# Substitutions in a nanobody against ribosomal protein uL24

The target is large ribosomal subunit protein uL24 from Synechococcus sp.: MATASPTRTKMRIRKGDTVQVIAGKDKGKTGEVLRTLPWENRVVVQGVNLRTRHVKPAQEGESGRIVTEEASLHASNVMVYSTDKKVASRVEIVVDKDGNKKRKLKKTGELLD

The starting nanobody is: QVQLQESGGGLVQPGGSLRLSCSASGSIFGIRSMGWYRQALGKQRELVANISSSGKTFYIDSVKGRFTISRDNAKNMVYLQMNSLKPEDTAVYFCNARPPNPYDPGRIILYWGQGTQVTVSS

Folding the sequences together gives this model.
Amino acid sequence: MATASPTRTKMRIRKGDTVQVIAGKDKGKTGEVLRTLPWENRVVVQGVNLRTRHVKPAQEGESGRIVTEEASLHASNVMVYSTDKKVASRVEIVVDKDGNKKRKLKKTGELLD
Amino acid sequence: QVQLQESGGGLVQPGGSLRLSCSASGSIFGIRSMGWYRQALGKQRELVANISSSGKTFYIDSVKGRFTISRDNAKNMVYLQMNSLKPEDTAVYFCNARPPNPYDPGRIILYWGQGTQVTVSS
Repeated sequence: MATASPTRTKMRIRKGDTVQVIAGKDKGKTGEVLRTLPWENRVVVQGVNLRTRHVKPAQEGESGRIVTEEASLHASNVMVYSTDKKVASRVEIVVDKDGNKKRKLKKTGELLD
Repeated sequence: QVQLQESGGGLVQPGGSLRLSCSASGSIFGIRSMGWYRQALGKQRELVANISSSGKTFYIDSVKGRFTISRDNAKNMVYLQMNSLKPEDTAVYFCNARPPNPYDPGRIILYWGQGTQVTVSS
């Protein structure tokens, strides 16, 4: 099982990344990161950790509705996923010759940025 | 507030094709993406494909190369062309839409249609 880092490392998962769930009831699912919650080290992933709730009508006279949202999950429970190589990988930071930081998948060498 | 209606499901042989359609009506302003989920008997609902308002697509690995999602923004329609169908594609397919949450505009809500059955068997 993946473990959370005990150090103050920056979250390397960003909105728009494709990730795979590596632990829990949704293990194996892949999806796009819809948003990040950096203060909590959590992410919201499309199609993962779905919860259903009733929503109050927005306008007078309308019925309430049943809607679904993704609840967040801890970032340690996902890894960035290469759809081309079909593998989840940790991310490392590399610096190009112009000094710009790029994210790179350790297992595949793919640049994310 | 958003109403979604699917059509195009049915019974088809392995290797066959189906085209699902979904129309959105009601309070459709601000819908950011539309997509398809599926739920096989005894399993959790899973994402199949998604398309943003700008046309960016996403597919799960098991359908990539076989399914194509497309969107007609003028008609608020989303389509799923399903080719090379396999028995494991058998499920109820649900259209979804993602408008802004009226109570928290930074969050996105997922609305569902009624679902359409797709059955792949000989």

The site lies mostly on the target's strands and includes Gly31, Glu32, Leu50 and the stretch from Arg65 to Glu70, along with loop residues such as Gln46. Numbering runs sequentially along each chain, not by an antibody scheme. All structures and effects here are computed, and none is confirmed by experiment.

Substitutions are in the binder, and each design is built from and compared with the running best, initially the starting nanobody.

## Asn101 to Asp

Q: Asn101 in CDR3 only grazes target Arg53. What does Asp do here?

A: Predicted affinity increases, and this design becomes the running best. Asp101 has no steady target contact, so direct interactions do not explain the gain. Its negative charge may suit the target's nearby arginines.

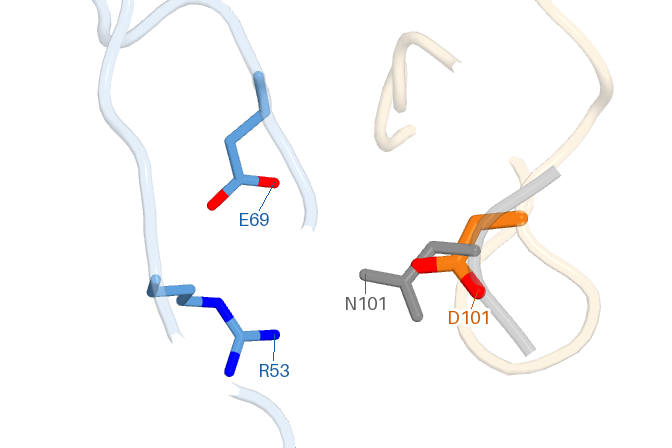
Asn101 to Asp near target Arg53 and Glu69, with the old side chain gray, the new one orange and target residues blue. These views use one predicted model apiece and draw its polar contacts as dashes; the text follows the consensus of the predictions, so the two can differ.

## Asn50 to Ser, Lys56 to Arg, Leu110 to Arg

Q: In CDR2, Asn50 hydrogen-bonds to target Gln46, and Lys56 brushes target Gly16 and Glu32. Leu110 in CDR3 rests against target Thr68, their backbones hydrogen-bonded. What follows from replacing all three?

A: The design is predicted to bind much more weakly and has no reliable placement. Ser may be too short to reach target Gln46, but the three effects cannot be separated.

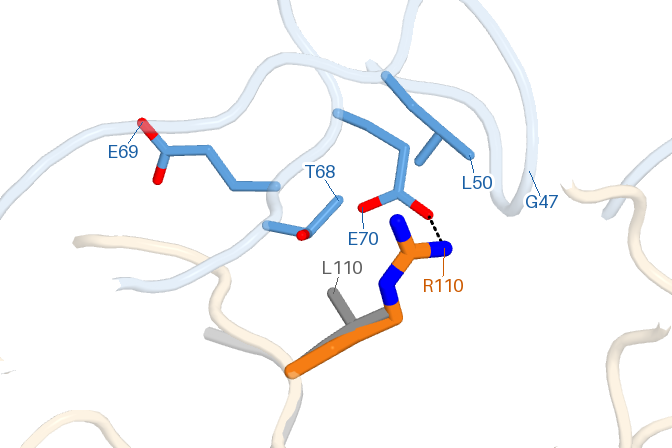
Leu110 to Arg, with target Leu50, Thr68 and Glu70.

## Arg107 to Asn, Leu110 to Ile

Q: Arg107 in CDR3 forms a salt bridge with target Glu69, though it also sits near the like charge of target Arg53. Leu110 lies against target Thr68. How do Asn and Ile compare?

A: They are expected to reduce affinity sharply, and the binding mode becomes uncertain. Asn cannot form the salt bridge and Ile branches closer to the backbone than Leu, so either could contribute.

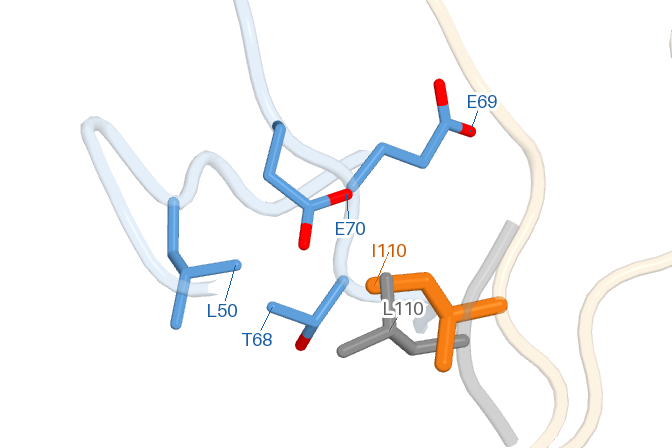
Leu110 to Ile, with target Leu50, Thr68 and Glu69.

## Ile109 to Glu, Leu110 to Arg

Q: These CDR3 neighbors contact target Val67 and Thr68, respectively. What happens when both become charged?

A: Predicted affinity decreases steeply, with no dependable pose. Charged groups plausibly make poor replacements for this nonpolar packing.

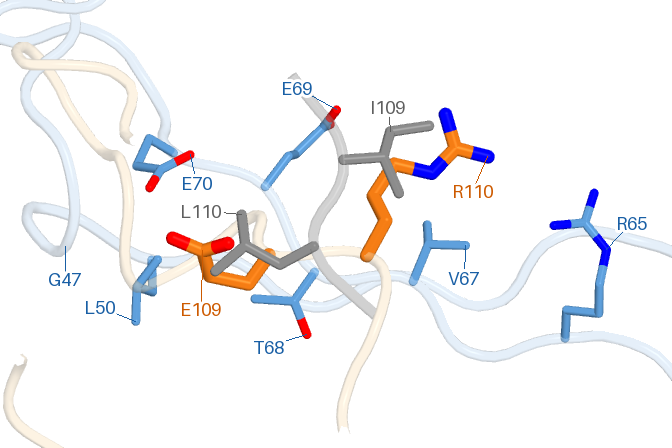
Ile109 to Glu and Leu110 to Arg, overlaid on the earlier pose near target Val67 and Thr68.

## Arg98 to His, Tyr111 to Trp

Q: In CDR3, Arg98 forms a salt bridge with target Glu70, while Tyr111 scarcely meets target Arg65. What is the effect of His and Trp?

A: Much weaker binding is predicted, and the complex is poorly defined. His is shorter than Arg and mostly neutral, so it probably gives up the salt bridge. The bulk of Trp may also matter.

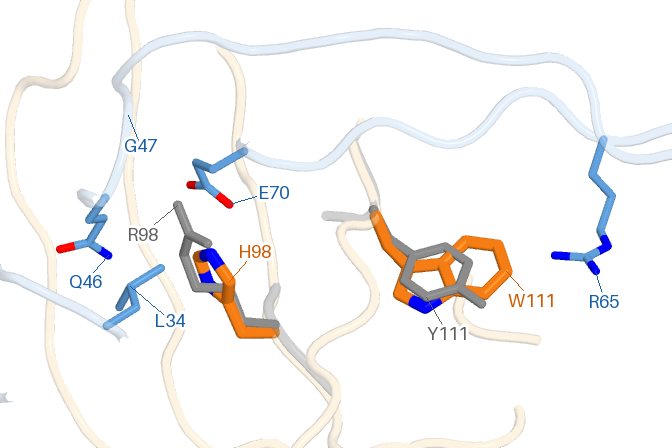
Arg98 to His and Tyr111 to Trp, overlaid on the earlier pose near target Arg65 and Glu70.

## Leu110 to Thr

Q: Leu110 meets target Thr68 through both packing and a backbone hydrogen bond. What does Thr alone do?

A: This one substitution is expected to reduce affinity greatly, leaving the placement in doubt. Thr has the same backbone groups, which suggests that leucine's size and shape help hold the two backbones together.

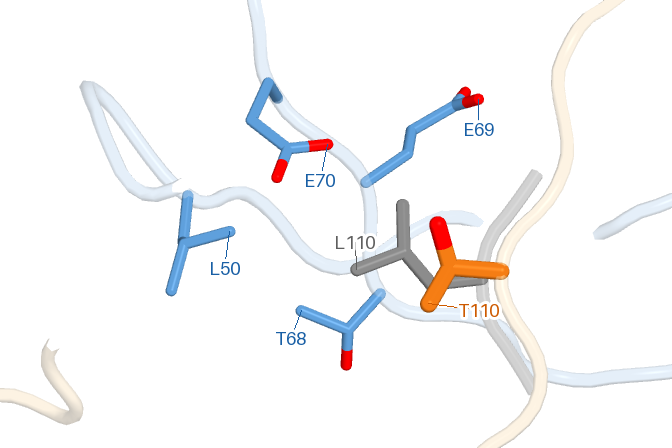
Leu110 to Thr, with target Leu50, Thr68 and Glu70.

## Lys56 to Thr, Ile109 to Leu, Tyr111 to Asp

Q: Lys56 lightly touches target Gly16 and Glu32, Ile109 sits against target Val67, and Tyr111 skims target Arg65. How does this combination fare?

A: It is predicted to bind far more weakly, without a convincing pose. Losing a positive charge near target Glu32 or reshaping the contact with target Val67 could be responsible, though neither is tested alone.

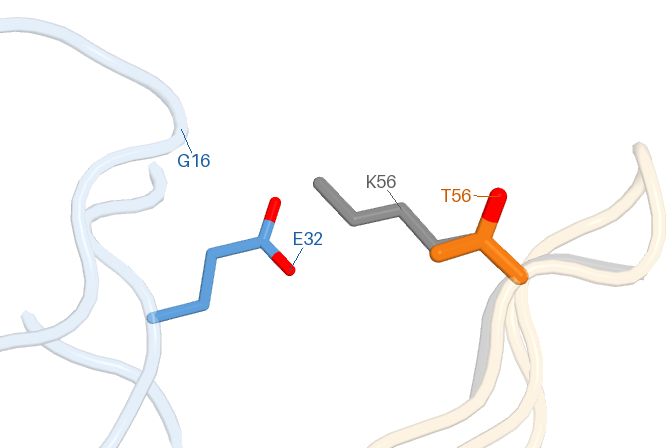
Lys56 to Thr, overlaid on the earlier pose near target Gly16 and Glu32.

## Arg107 to Gln

Q: Arg107 lies between attraction to target Glu69 and repulsion from target Arg53. What does a neutral side chain do?

A: Predicted affinity decreases markedly, and the binder has no trustworthy position. The salt bridge and packing with target Glu69 apparently outweigh the repulsion.

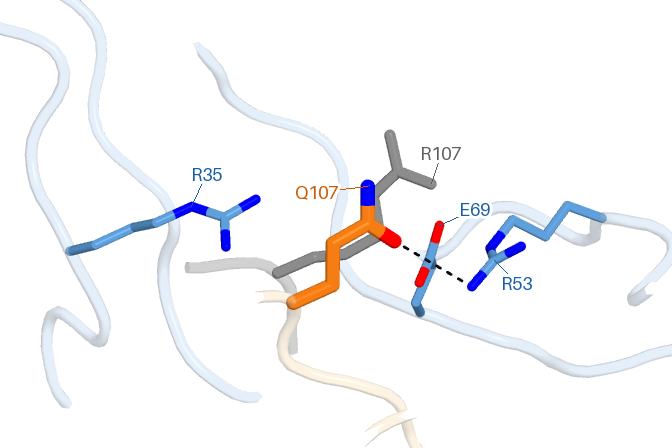
Arg107 to Gln, with target Arg35, Arg53 and Glu69.

## Asn50 to Leu

Q: Asn50 both packs against and hydrogen-bonds to target Gln46. How does the similarly sized Leu compare?

A: Leu is expected to reduce affinity severely, and no clear pose emerges. Its side chain cannot hydrogen-bond. Together with the earlier Ser variant, this suggests a need for a polar group with the right reach.

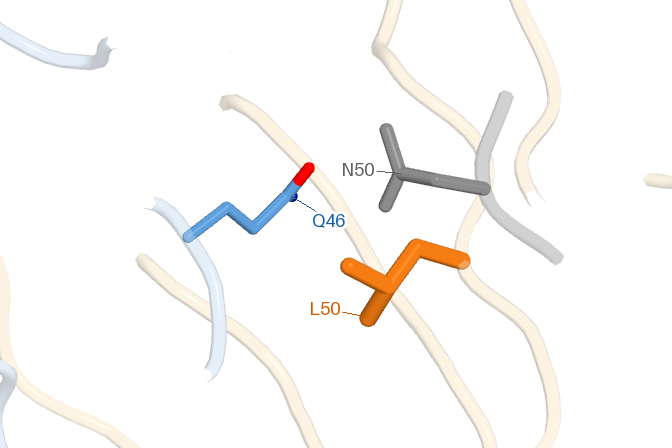
Asn50 to Leu beside target Gln46.

## Ser33 to Pro, Phe58 to Ile, Arg107 to Ser

Q: Ser33 in CDR1 grazes target Gln46, Phe58 in CDR2 covers target Thr30 and Gly31, and Arg107 pairs with target Glu69. What do these substitutions do together?

A: The model predicts far weaker binding and an uncertain orientation. Losing Arg107 may be enough, as the Gln variant suggests, so little can be concluded about the other two.

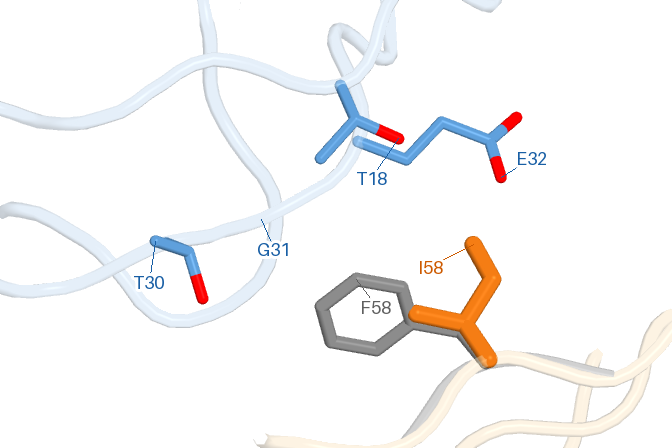
Phe58 to Ile, overlaid on the earlier pose near target Thr30 and Gly31.

## Lys56 to His, Arg107 to Glu

Q: Lys56 is just within reach of target Glu32, and Arg107 bridges to target Glu69 near target Arg53. What happens with His at the first position and a reversed charge at the second?

A: Predicted affinity decreases by a wide margin, and the arrangement is unresolved. Glu107 could attract target Arg53 but would probably repel target Glu69. The share due to His is unknown.

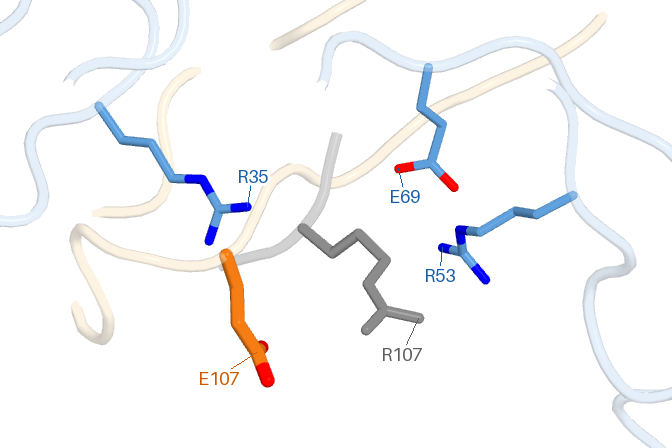
Arg107 to Glu, with target Arg35, Arg53 and Glu69.

## Gly106 to Phe, Ile108 to Gln, Leu110 to Ala

Q: Along CDR3, Gly106 brushes target Arg35, Ile108 leans on target Leu34, and Leu110 adjoins target Thr68. How does changing all three affect the design?

A: It is predicted to bind more weakly, though the drop is smaller than for the other Leu110 variants. The pose is unreliable. Gln and Ala both offer less nonpolar surface, a possible cause.

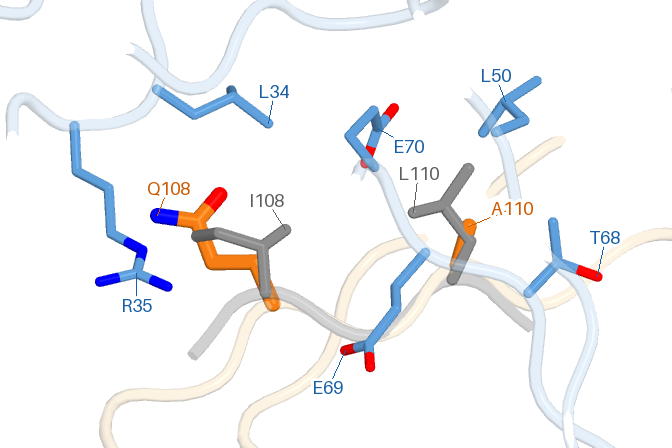
Ile108 to Gln and Leu110 to Ala, with target Leu34, Leu50 and Thr68.

## Arg98 to Thr, Gly106 to Lys, Leu110 to Arg

Q: Arg98 pairs with target Glu70, Gly106 is at the edge of target Arg35, and Leu110 contacts target Thr68. What results from relocating and adding positive charge?

A: The substitutions are expected to reduce affinity heavily, with no settled binding mode. They remove both a salt-bridge partner and the leucine, and the added charges apparently do not compensate.

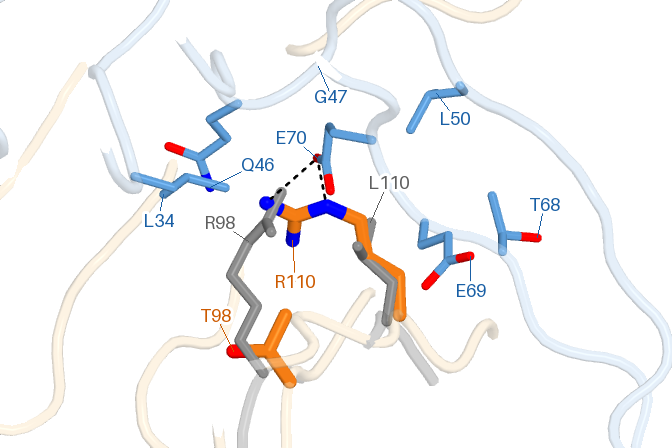
Arg98 to Thr and Leu110 to Arg, with target Thr68, Glu69 and Glu70.

## Phe58 to Leu, Ile109 to Thr

Q: Phe58 lies over target Thr30 and Gly31, and Ile109 against target Val67. What do smaller side chains do?

A: Binding is predicted to be much weaker, and the pose is doubtful. A flat ring may fit over glycine better than Leu or Ile does, and Thr is a less hydrophobic partner for valine. Either could account for the loss.

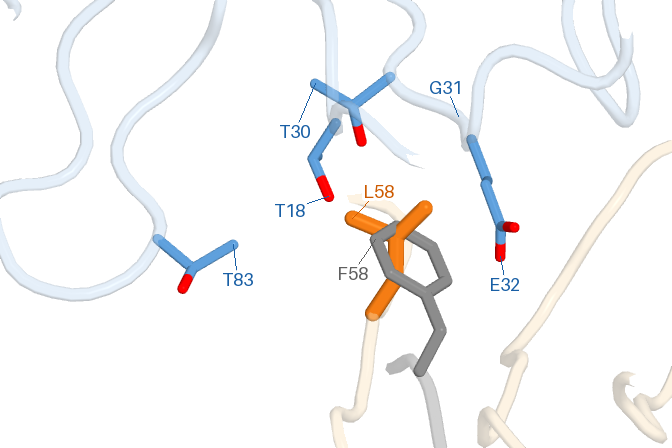
Phe58 to Leu, with target Thr18, Thr30 and Gly31.

## Ser53 to Asn, Ile108 to Phe

Q: Ser53 in CDR2 has no steady target contact, while Ile108 touches target Leu34. How do Asn and Phe fare?

A: The pair is expected to enhance affinity and is carried into the running best, alongside Asp101. Phe108 keeps the contact with target Leu34 and also reaches target Arg35, while Asn53 makes no lasting contact. Broader packing by the ring is a plausible reason, though it is not isolated.

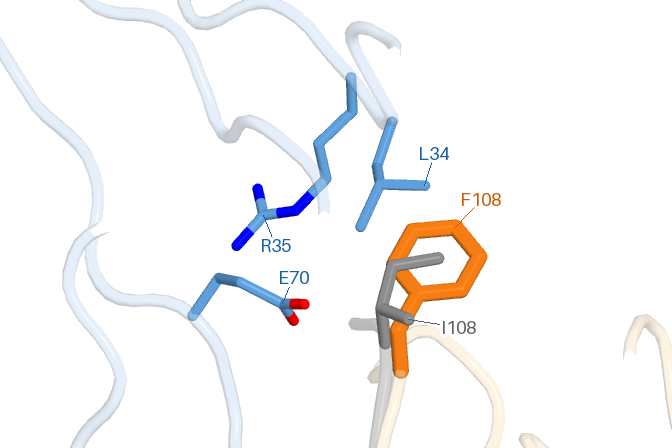
Ile108 to Phe, with target Leu34, Arg35 and Glu70.

## Arg32 to Lys, Thr57 to Ile, Pro99 to Ala

Q: Arg32 in CDR1, Thr57 in CDR2 and Pro99 in CDR3 all lack steady target contacts. What does substituting them do?

A: This design is predicted to bind much more tightly and becomes the running best. The new residues make no steady contacts either. Elsewhere, binder Lys56 gains a hydrogen bond to the backbone of target Gly16 and packs against target Glu32, while binder Lys64 loses its hydrogen bond to target Thr83. The effect may come indirectly through loop shape, and no single substitution can be credited.

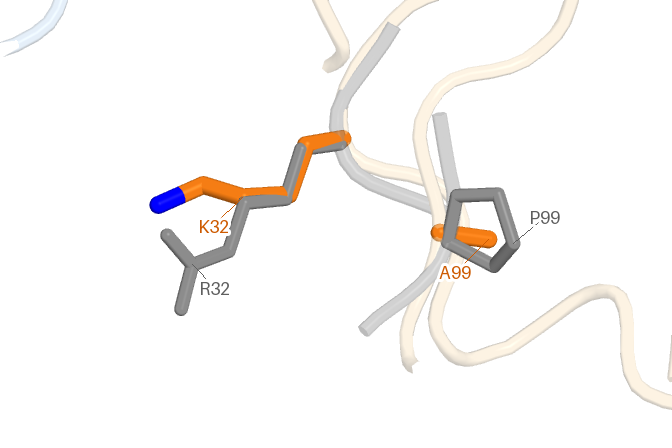
Arg32 to Lys and Pro99 to Ala, with no target residue close enough to be drawn.

## The overall best design

The best design carries Lys32, Asn53, Ile57, Ala99, Asp101 and Phe108: QVQLQESGGGLVQPGGSLRLSCSASGSIFGIKSMGWYRQALGKQRELVANISNSGKIFYIDSVKGRFTISRDNAKNMVYLQMNSLKPEDTAVYFCNARAPDPYDPGRFILYWGQGTQVTVSS

It is predicted to bind far more tightly than the starting nanobody, with a confidently modelled interface. Here binder Asp101 forms a salt bridge with target Arg65, and binder Tyr103 packs against the same arginine. Phe108 is no longer among the main contacts.

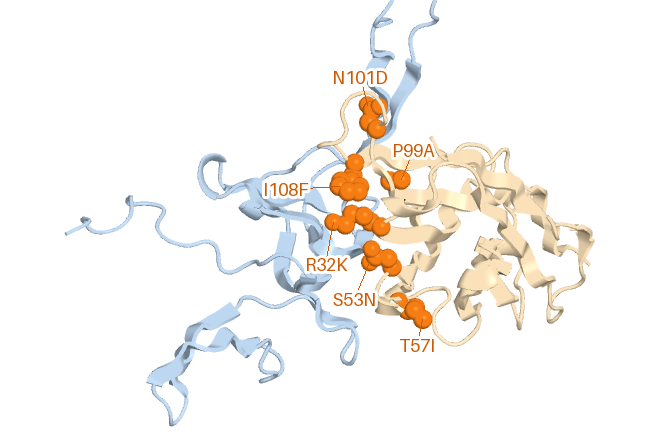
The final complex, with the target pale blue, the binder pale orange and side chains that differ from the start as orange spheres.

## What this target wants from a binder

The predictions most clearly favor three binder residues, each tested by a single substitution: Asn50 to hydrogen-bond with target Gln46, Arg107 to pair with target Glu69, and Leu110 to pack at the backbone contact with target Thr68. They also favor an acidic side chain at binder position 101.

Combined substitutions give weaker support for positive charges at binder positions 56 and 98, facing target Glu32 and Glu70, an aromatic ring at 58 over target Gly31, and Ile at 109 against target Val67. Binder framework residues Tyr37, Leu47, Asp61 and Trp112 also contact the target but remain untested.

The predictions argue against neutralizing or reversing Arg107, making position 50 nonpolar, and replacing Leu110. Predicted gains come from keeping these anchors and varying positions at the edge of the interface or outside it.